A tyrosine, the only aromatic residue in the site, sat among the charged and aliphatic side chains of a mostly helical surface on ComFB, a competence protein from Bacillaceae. The binder set against this surface was a 125-residue nanobody. All structures and effects described here were computed, and none was confirmed by experiment.

Target sequence, possibly a single domain of the protein: MIVNAMERIMKDLLDEYQNRLQLTCTCNECLDDILALTLNKTEPRYVTKEEKIMFIKAEFVDKQEMTSLLVKLAECAKIVSDRPLCQKQQKRNDSNHLSYL

Starting nanobody: DVQLVESGGGLVQPGGSLRLSCAASGRTFSIFAMGWFRQAPGKAREFVVAIGRNGSTHDAVSLEGRFTISRDNAKNTVYLQINSLRPEDTAVYYCASVLDILVDDLTDESNYNYWGQGTLVTVSS

Predicted starting complex, target first:
């Protein structure tokens, strides 16, 4: 089975930093938009066994590597927070299902 | 990969004022906290003032409010206004940035990830 280790790593970072990212909407749709945008800016790291994800995580013990991930996450969180596309916010924003991609 | 470039340093008289600028490029400026540090000849670098991404400011108490930081996110620029200049303010002034969600203490220089090359301020007596 092939898994992209960055999906787990970035999801865990989003969950950990959610309260610090100054999000305007925390619904699952907005969180998934943030995660998708961030993953699309992140080089994938495929492994063939789930237990190998920990070897990929070990690279991000380095402060510069972790900072690079968190900057991407914060940039994408700002994109979504400035213009949320979820159902709740579409009525207020008068948006017609615009895509961030 | 944030690039920071300070400008506005120079020679000034005691009691004068000076405005330093720090232009940022390379990443989204509005997600960073920004700080000013200075290093006088023969001394350790010291904290001057910082501003969070939300505009909250933190200053060194010993500088008695003579140093004011501001930011302009539309111009990707942070400013340091220095008033009532004294000879002991002679130093190289450094701009620095950090993603402030990573840190609670903006006064600690070891927390900052990106640094400019510095601009010299000389206060002649």
């Amino acid at each position: 089975m092939i898994v992209n280790a960055m999906e787990r790593i970035m999801k865990d970072l989003l969950d950990e930093y959610q309260n610090r990212l100054q999000l305007t909407c925390t619904c699952n749709e907005c969180l998934d938009d943030i995660l998708a945008l961030t993953l699309n800016k992140t080089e994938p790291r495929y492994v063939t066994k789930e237990e190998k994800i920990m070897f990929i995580k070990a690279e991000f013990v380095d402060k510069q590597e972790m900072t690079s991930l968190l900057v991407k996450l914060a940039e994408c969180a700002k994109i979504v927070s400035d213009r949320p596309l979820c159902q709740k916010q579409q009525k207020r924003n008068d948006s017609n299902h615009l895509s961030y991609l | 990969d944030v690039q920071l470039v300070e400008s506005g340093g120079g020679l000034v008289q005691p009691g004068g004022s000076l405005r330093l600028s720090c232009a940022a490029s390379g990443r989204t400026f509005s997600i960073f906290a920004m700080g000013w540090f200075r290093q006088a000849p023969g001394k350790a670098r010291e904290f001057v003032v910082a501003i969070g991404r939300n505009g909250s400011t933190h200053d060194a108490v010993s500088l008695e409010g003579r140093f004011t930081i501001s930011r302009d996110n539309a111009k990707n620029t942070v400013y340091l206004q220095i008033n009532s200049l004294r000879p002991e303010d002679t130093a190289v002034y450094y701009c620095a940035s950090v993603l402030d969600i990573l840190v609670d203490d903006l006064t600690d220089e070891s927390n900052y990830n990106y640094w400019g090359q510095g601009t010299l301020v000389t206060v002649s007596s």

Numbering runs sequentially along each chain and follows no antibody scheme. At the start, the nanobody's CDR1 lay over the target's Val71, Ala74, Glu75 and Lys78, while CDR2 touched Gln22. CDR3 reached the tyrosine, Tyr17, along with Arg20 and the helical stretch from Thr67 to Ala74. Each design was built on and compared with the best one so far, called the reference. Substitutions were always in the binder.

## Design 1: position 32

The first design changed phenylalanine 32 to tyrosine in CDR1, where the original ring rested on the target's Val71. Computed binding went down. The model could not place the complex reliably, so there were no new contacts to read. The added hydroxyl may have lacked room or a polar partner beside the valine.

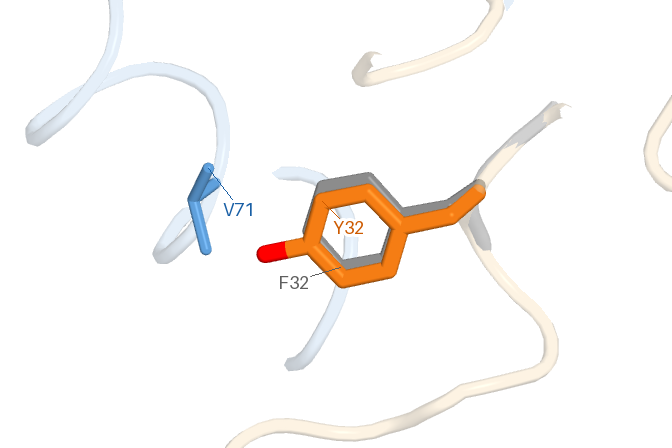
Phenylalanine 32 to tyrosine beside Val71, with the old side chain in gray, the new one in orange and target residues in blue. These views use one predicted model apiece and draw its polar contacts as dashes; the discussion ignores those that don't recur across predictions.

## Design 2: position 32

The same contact with the target's Val71 was tested by changing phenylalanine 32 to leucine. This design was predicted to bind far more weakly, again without a dependable binding mode. Leucine is hydrophobic but shorter and branched, so the position seemed to need the shape of a ring as well as a nonpolar surface.

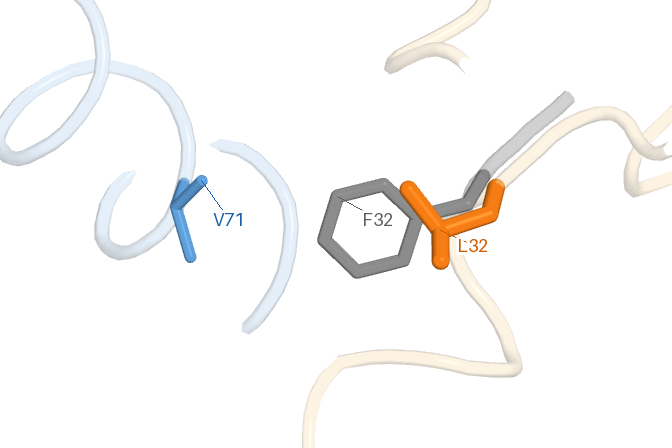
Phenylalanine 32 to leucine, shown with the target's Val71.

## Design 3: positions 31 and 113

Two substitutions came together: isoleucine 31 to phenylalanine in CDR1 and asparagine 113 to tryptophan in CDR3. The isoleucine had lain against the target's Ala74, Glu75 and Lys78, while the asparagine only grazed Lys63 and Thr67. The pair was predicted to boost binding greatly, and this design became the reference.

Phe31 covered the target's Ala74 and Glu75, and Trp113 settled against Lys63 and Met66. The binder's Asp1 and Val2 now engaged target Gln64, and its Phe32 reached Thr67. A backbone hydrogen bond from binder Thr28 to Glu75 was lost, as were the contacts of binder Arg53 with Gln22 and Leu99 with Ala74. Broad rings plausibly suited the nonpolar parts of these helical side chains, but this comparison could not divide the credit between them.

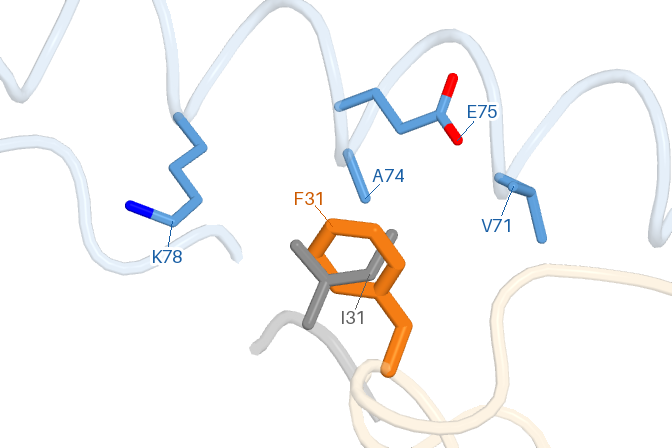
Isoleucine 31 to phenylalanine, with the target's Val71, Ala74, Glu75 and Lys78.

## Design 4: position 104

Changing aspartate 104 to asparagine removed the charge from a CDR3 residue that formed a salt bridge with the target's Arg20. Predicted binding was essentially unchanged, and the reference stayed. The asparagine only brushed Arg20, while the binder's Phe31 picked up Lys78. The salt bridge apparently contributed little, as is common for ion pairs exposed to water.

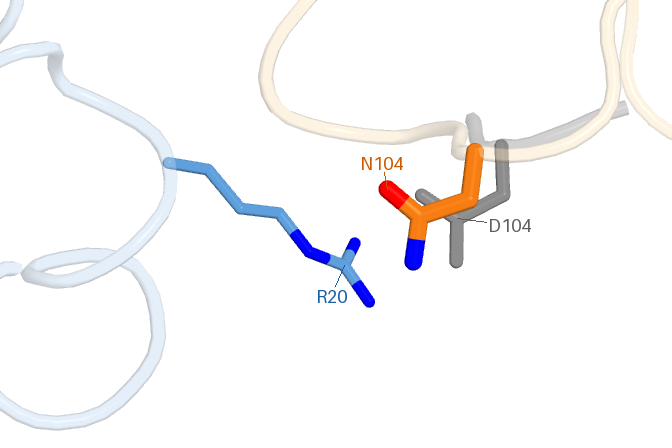
Aspartate 104 to asparagine, next to the target's Arg20.

## Design 5: position 28

In CDR1, the change of threonine 28 to serine trimmed a methyl group from a residue hydrogen-bonded to the target's Glu75. The design was predicted to bind more tightly and replaced the reference.

Serine kept the hydrogen bond and also nestled against Glu75. The binder's Phe31 gained contact with target Lys78, and its Tyr114 leaned on Thr67 and hydrogen-bonded to the backbone of Gln64. Removing threonine's branch may have let the loop seat more closely, with effects that spread across the interface.

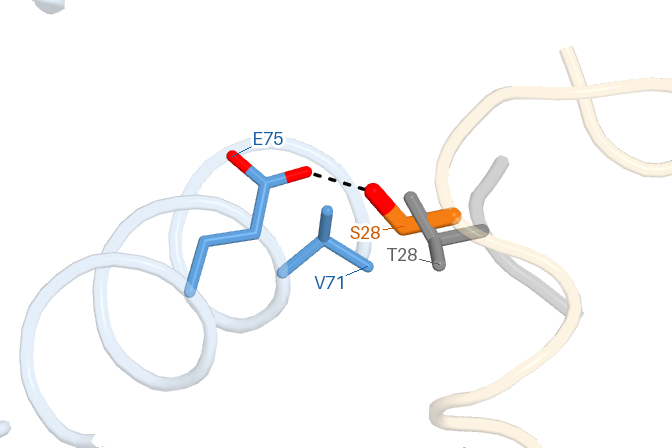
Threonine 28 to serine, with the target's Val71 and Glu75.

## Design 6: position 106

The next substitution, leucine 106 to isoleucine, involved a CDR3 residue with no persistent target contact. Computed binding held about level, and the change was not kept. Isoleucine also stayed clear of the target. The binder's Asp100 and Val103 lost backbone hydrogen bonds to Arg20, and Ser28 fitted less closely against Glu75, suggesting that these details could vary at little cost.

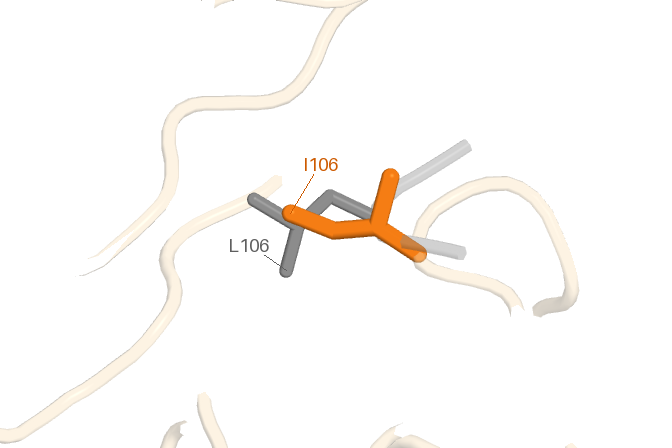
Leucine 106 to isoleucine, with no target residue near enough to be drawn.

## Design 7: position 113

Reverting tryptophan 113 to asparagine took away the ring that lay on the target's Lys63 and Met66. This was expected to hurt binding severely. Asparagine still touched Lys63 but no longer met Met66. The binder's Asp1 and Val2 let go of Gln64, and its Ile101 lost Leu21.

This reversion isolated the tryptophan's importance. Its large face probably covered the methionine and the lysine's hydrocarbon stem in a way that a small amide could not.

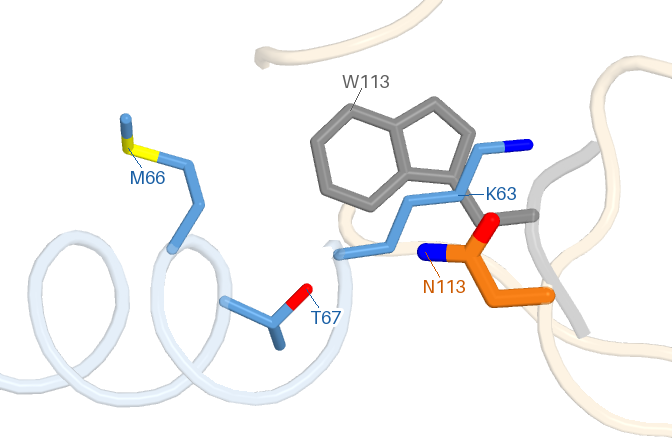
Tryptophan 113 to asparagine, with the target's Lys63, Met66 and Thr67.

## Design 8: position 31

A change of phenylalanine 31 to tyrosine added a hydroxyl to the ring spanning the target's Ala74, Glu75 and Lys78. It made no appreciable difference to predicted binding, so phenylalanine remained. Tyrosine held Ala74 and Glu75 but not Lys78, and the binder's Ser28 and Tyr114 loosened against Glu75 and Thr67, respectively. Unlike position 32, this position tolerated the hydroxyl, perhaps because its surroundings were more polar.

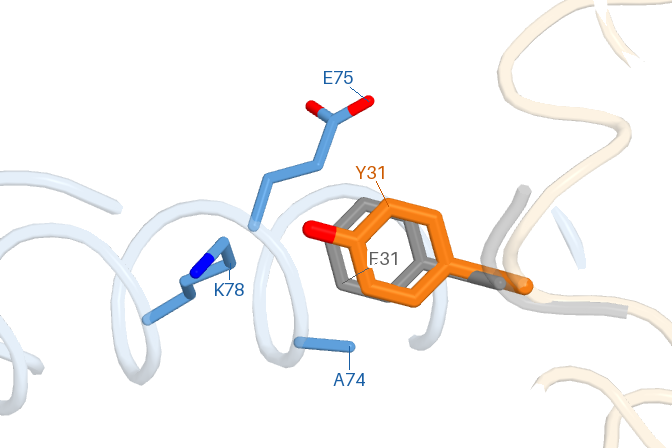
Phenylalanine 31 to tyrosine, with the target's Ala74, Glu75 and Lys78.

## Design 9: position 31

Returning phenylalanine 31 to isoleucine put the starting residue in place of the ring over the target's Ala74, Glu75 and Lys78. Computed binding fell sharply, and no trustworthy arrangement of the complex emerged. Since tyrosine had been tolerated, a flat aromatic face was the likely requirement. Both substitutions from design 3 had now mattered when reversed individually.

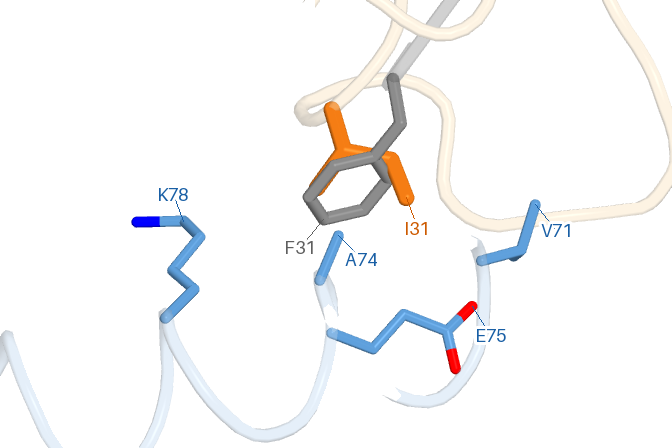
Phenylalanine 31 to isoleucine, with the target's Val71, Ala74, Glu75 and Lys78.

## Design 10: positions 31 and 99

This design combined phenylalanine 31 to isoleucine with leucine 99 to isoleucine. The phenylalanine had covered the target's Ala74, Glu75 and Lys78, and the CDR3 leucine had touched Thr67, Leu70 and Val71. Much weaker binding was predicted.

Ile31 shifted to the target's Val71, as did the binder's Ser28, while Ile99 kept only Thr67 and Leu70. Binder Ile101 lost Leu70, and Tyr114 lost its hydrogen bond to the Gln64 backbone. Removing the ring at 31 had been enough for a large predicted loss, so the effect of Ile99 remained unknown.

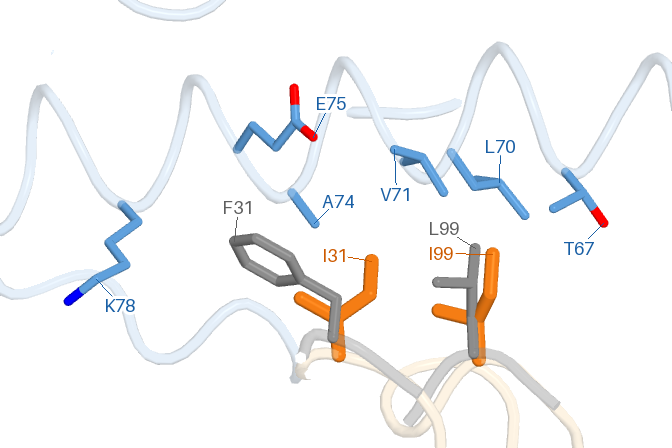
Leucine 99 to isoleucine and phenylalanine 31 to isoleucine, with the target's Thr67, Leu70, Val71, Ala74, Glu75 and Lys78.

## Design 11: position 113

The substitution of tryptophan 113 to glutamate placed an acid where the ring had met the target's Lys63 and Met66. It was predicted to diminish binding.

Glutamate touched Lys63 and Gln64 and hydrogen-bonded to Thr67 and the Gln64 backbone, but missed Met66. The binder's Asp1 and Val2 again released Gln64, and Tyr114 lost a hydrogen bond to the Lys63 backbone. The new polar contacts may explain why the predicted loss was milder than with asparagine, yet they did not appear to replace the ring's nonpolar coverage.

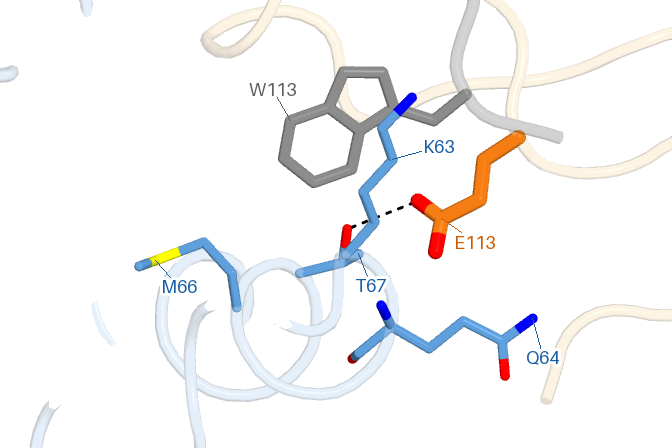
Tryptophan 113 to glutamate, with the target's Lys63, Gln64, Met66 and Thr67.

## Design 12: position 32

By this stage the binder's Phe32 contacted both Thr67 and Val71 of the target. Changing phenylalanine 32 to proline was expected to hurt binding greatly, and the placement of the complex became uncertain. Proline removed the aromatic ring and restricted the backbone, either of which could have unsettled CDR1.

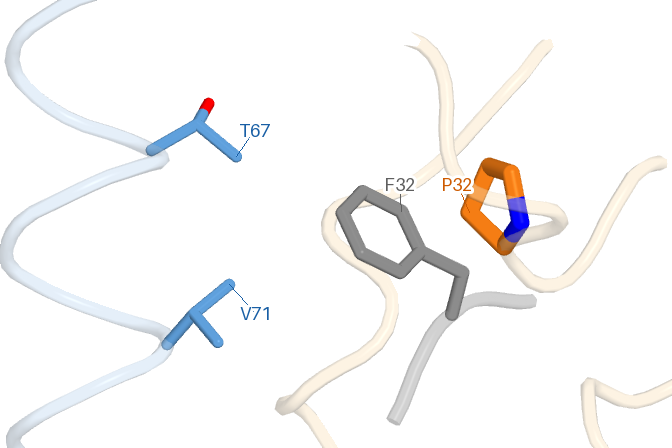
Phenylalanine 32 to proline, with the target's Thr67 and Val71.

## Design 13: position 100

In CDR3, aspartate 100 to phenylalanine replaced a residue that made a backbone hydrogen bond with the target's Arg20. Computed binding went up, making this design the reference.

The new ring lay against Gln22, in a target loop, and the binder's Arg53 formed a hydrogen bond with the same glutamine. Position 100 and binder Val103 both gave up backbone bonds to Arg20. The ring probably added useful surface where the acidic side chain had shown no partner.

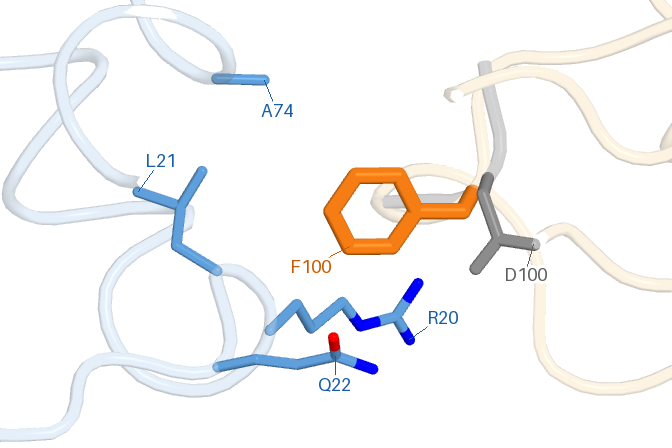
Aspartate 100 to phenylalanine, with the target's Arg20, Leu21, Gln22 and Ala74.

## Design 14: positions 31 and 99

Here phenylalanine 31 to isoleucine was paired with leucine 99 to proline. In the reference, the former residue touched the target's Ala74, Glu75 and Lys78, and the latter Leu70 and Val71. The pair was predicted to diminish binding substantially.

Ile31 and the binder's Ser28 again moved onto target Val71, which binder Arg27 left, and Pro99 retained only Leu70. A new backbone bond from binder Leu102 to Arg20 evidently did not compensate. Proline may have strained CDR3, but the missing ring at 31 could account for the result alone.

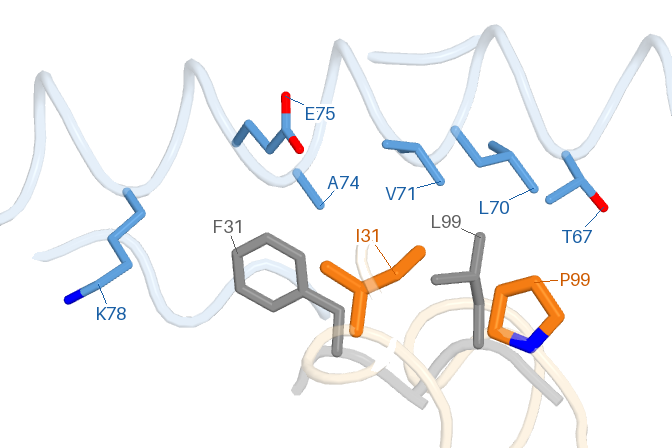
Phenylalanine 31 to isoleucine and leucine 99 to proline, with the target's Thr67, Leu70, Val71, Ala74, Glu75 and Lys78.

## Design 15: position 28

Changing serine 28 to arginine introduced a positive charge at a residue that touched and hydrogen-bonded to the target's Glu75. The design was predicted to bind about as tightly as the reference, and serine was retained.

Arginine formed a salt bridge with Glu75 and reached Val71. The binder's Phe100 gained Ala74, but Phe31 lost Lys78, and Arg27 left both Val71 and the like-charged Lys41. These gains and losses may have cancelled. With arginine tolerated, serine's advantage over threonine seemed to lie more in the absence of a branch near the backbone than in small size.

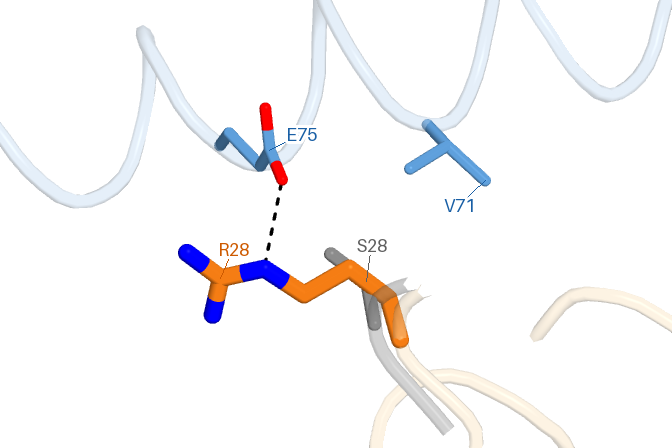
Serine 28 to arginine, with the target's Val71 and Glu75.

## Design 16: position 114

The substitution of tyrosine 114 to glutamate altered a CDR3 residue that lay across the target's Lys63, Gln64 and Thr67 and hydrogen-bonded to Thr67 and the Lys63 backbone. Computed binding dropped steeply. Glutamate made only glancing contact with Gln64. Tyrosine had apparently supplied both a broad surface and well-placed hydrogen bonds, and a negative charge near the lysine stood in for neither.

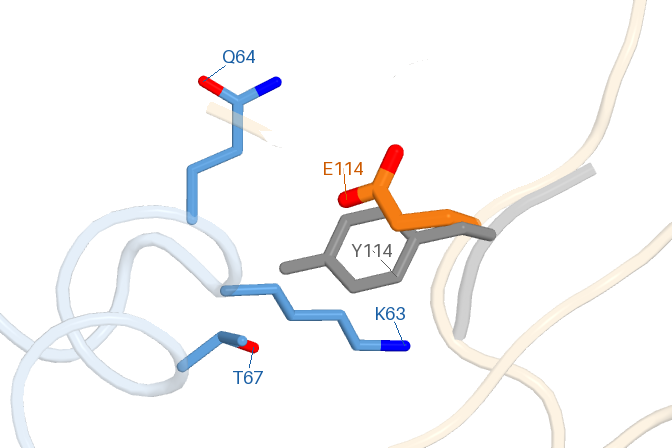
Tyrosine 114 to glutamate, with the target's Lys63, Gln64 and Thr67.

## The resulting nanobody

Design 13 was the best overall. It carried threonine 28 to serine, isoleucine 31 to phenylalanine, aspartate 100 to phenylalanine and asparagine 113 to tryptophan. Its interface was modelled with confidence, and it was predicted to bind far more tightly than the starting nanobody.

Final sequence: DVQLVESGGGLVQPGGSLRLSCAASGRSFSFFAMGWFRQAPGKAREFVVAIGRNGSTHDAVSLEGRFTISRDNAKNTVYLQINSLRPEDTAVYYCASVLFILVDDLTDESNYWYWGQGTLVTVSS

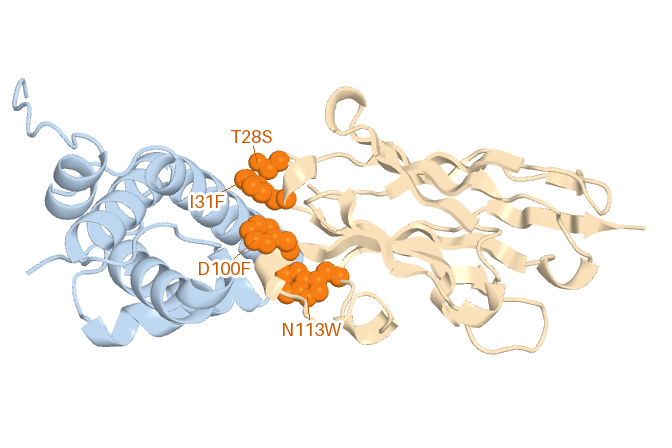
The whole final complex, with the target in pale blue, the binder in pale orange and the side chains that differ from the start as orange spheres.

## What the predictions favored

Above all, the predictions favored aromatic side chains along the target helix from Lys63 to Lys78. Binder position 31 called for phenylalanine or tyrosine over Ala74 and Glu75, and position 32 for phenylalanine specifically, against Thr67 and Val71. Tryptophan at 113 suited Lys63 and Met66, while tyrosine at 114 served Lys63, Gln64 and Thr67. Off that helix, phenylalanine at 100 was preferred to aspartate beside Gln22. Position 28 did best with an unbranched partner for Glu75, either serine or arginine.

The binder's Leu99, Ile101 and Leu102 formed a hydrophobic patch against target Tyr17, Leu21, Leu70 and Val71, though none was tested alone. The charge at 104 and the choice of leucine or isoleucine at 106 mattered little. The changes to avoid, by these predictions, were a hydroxyl on the ring at 32 and any trade of the rings at 31, 32, 113 or 114 for the aliphatic or polar residues tried there, even when the replacement offered new hydrogen bonds or a complementary charge.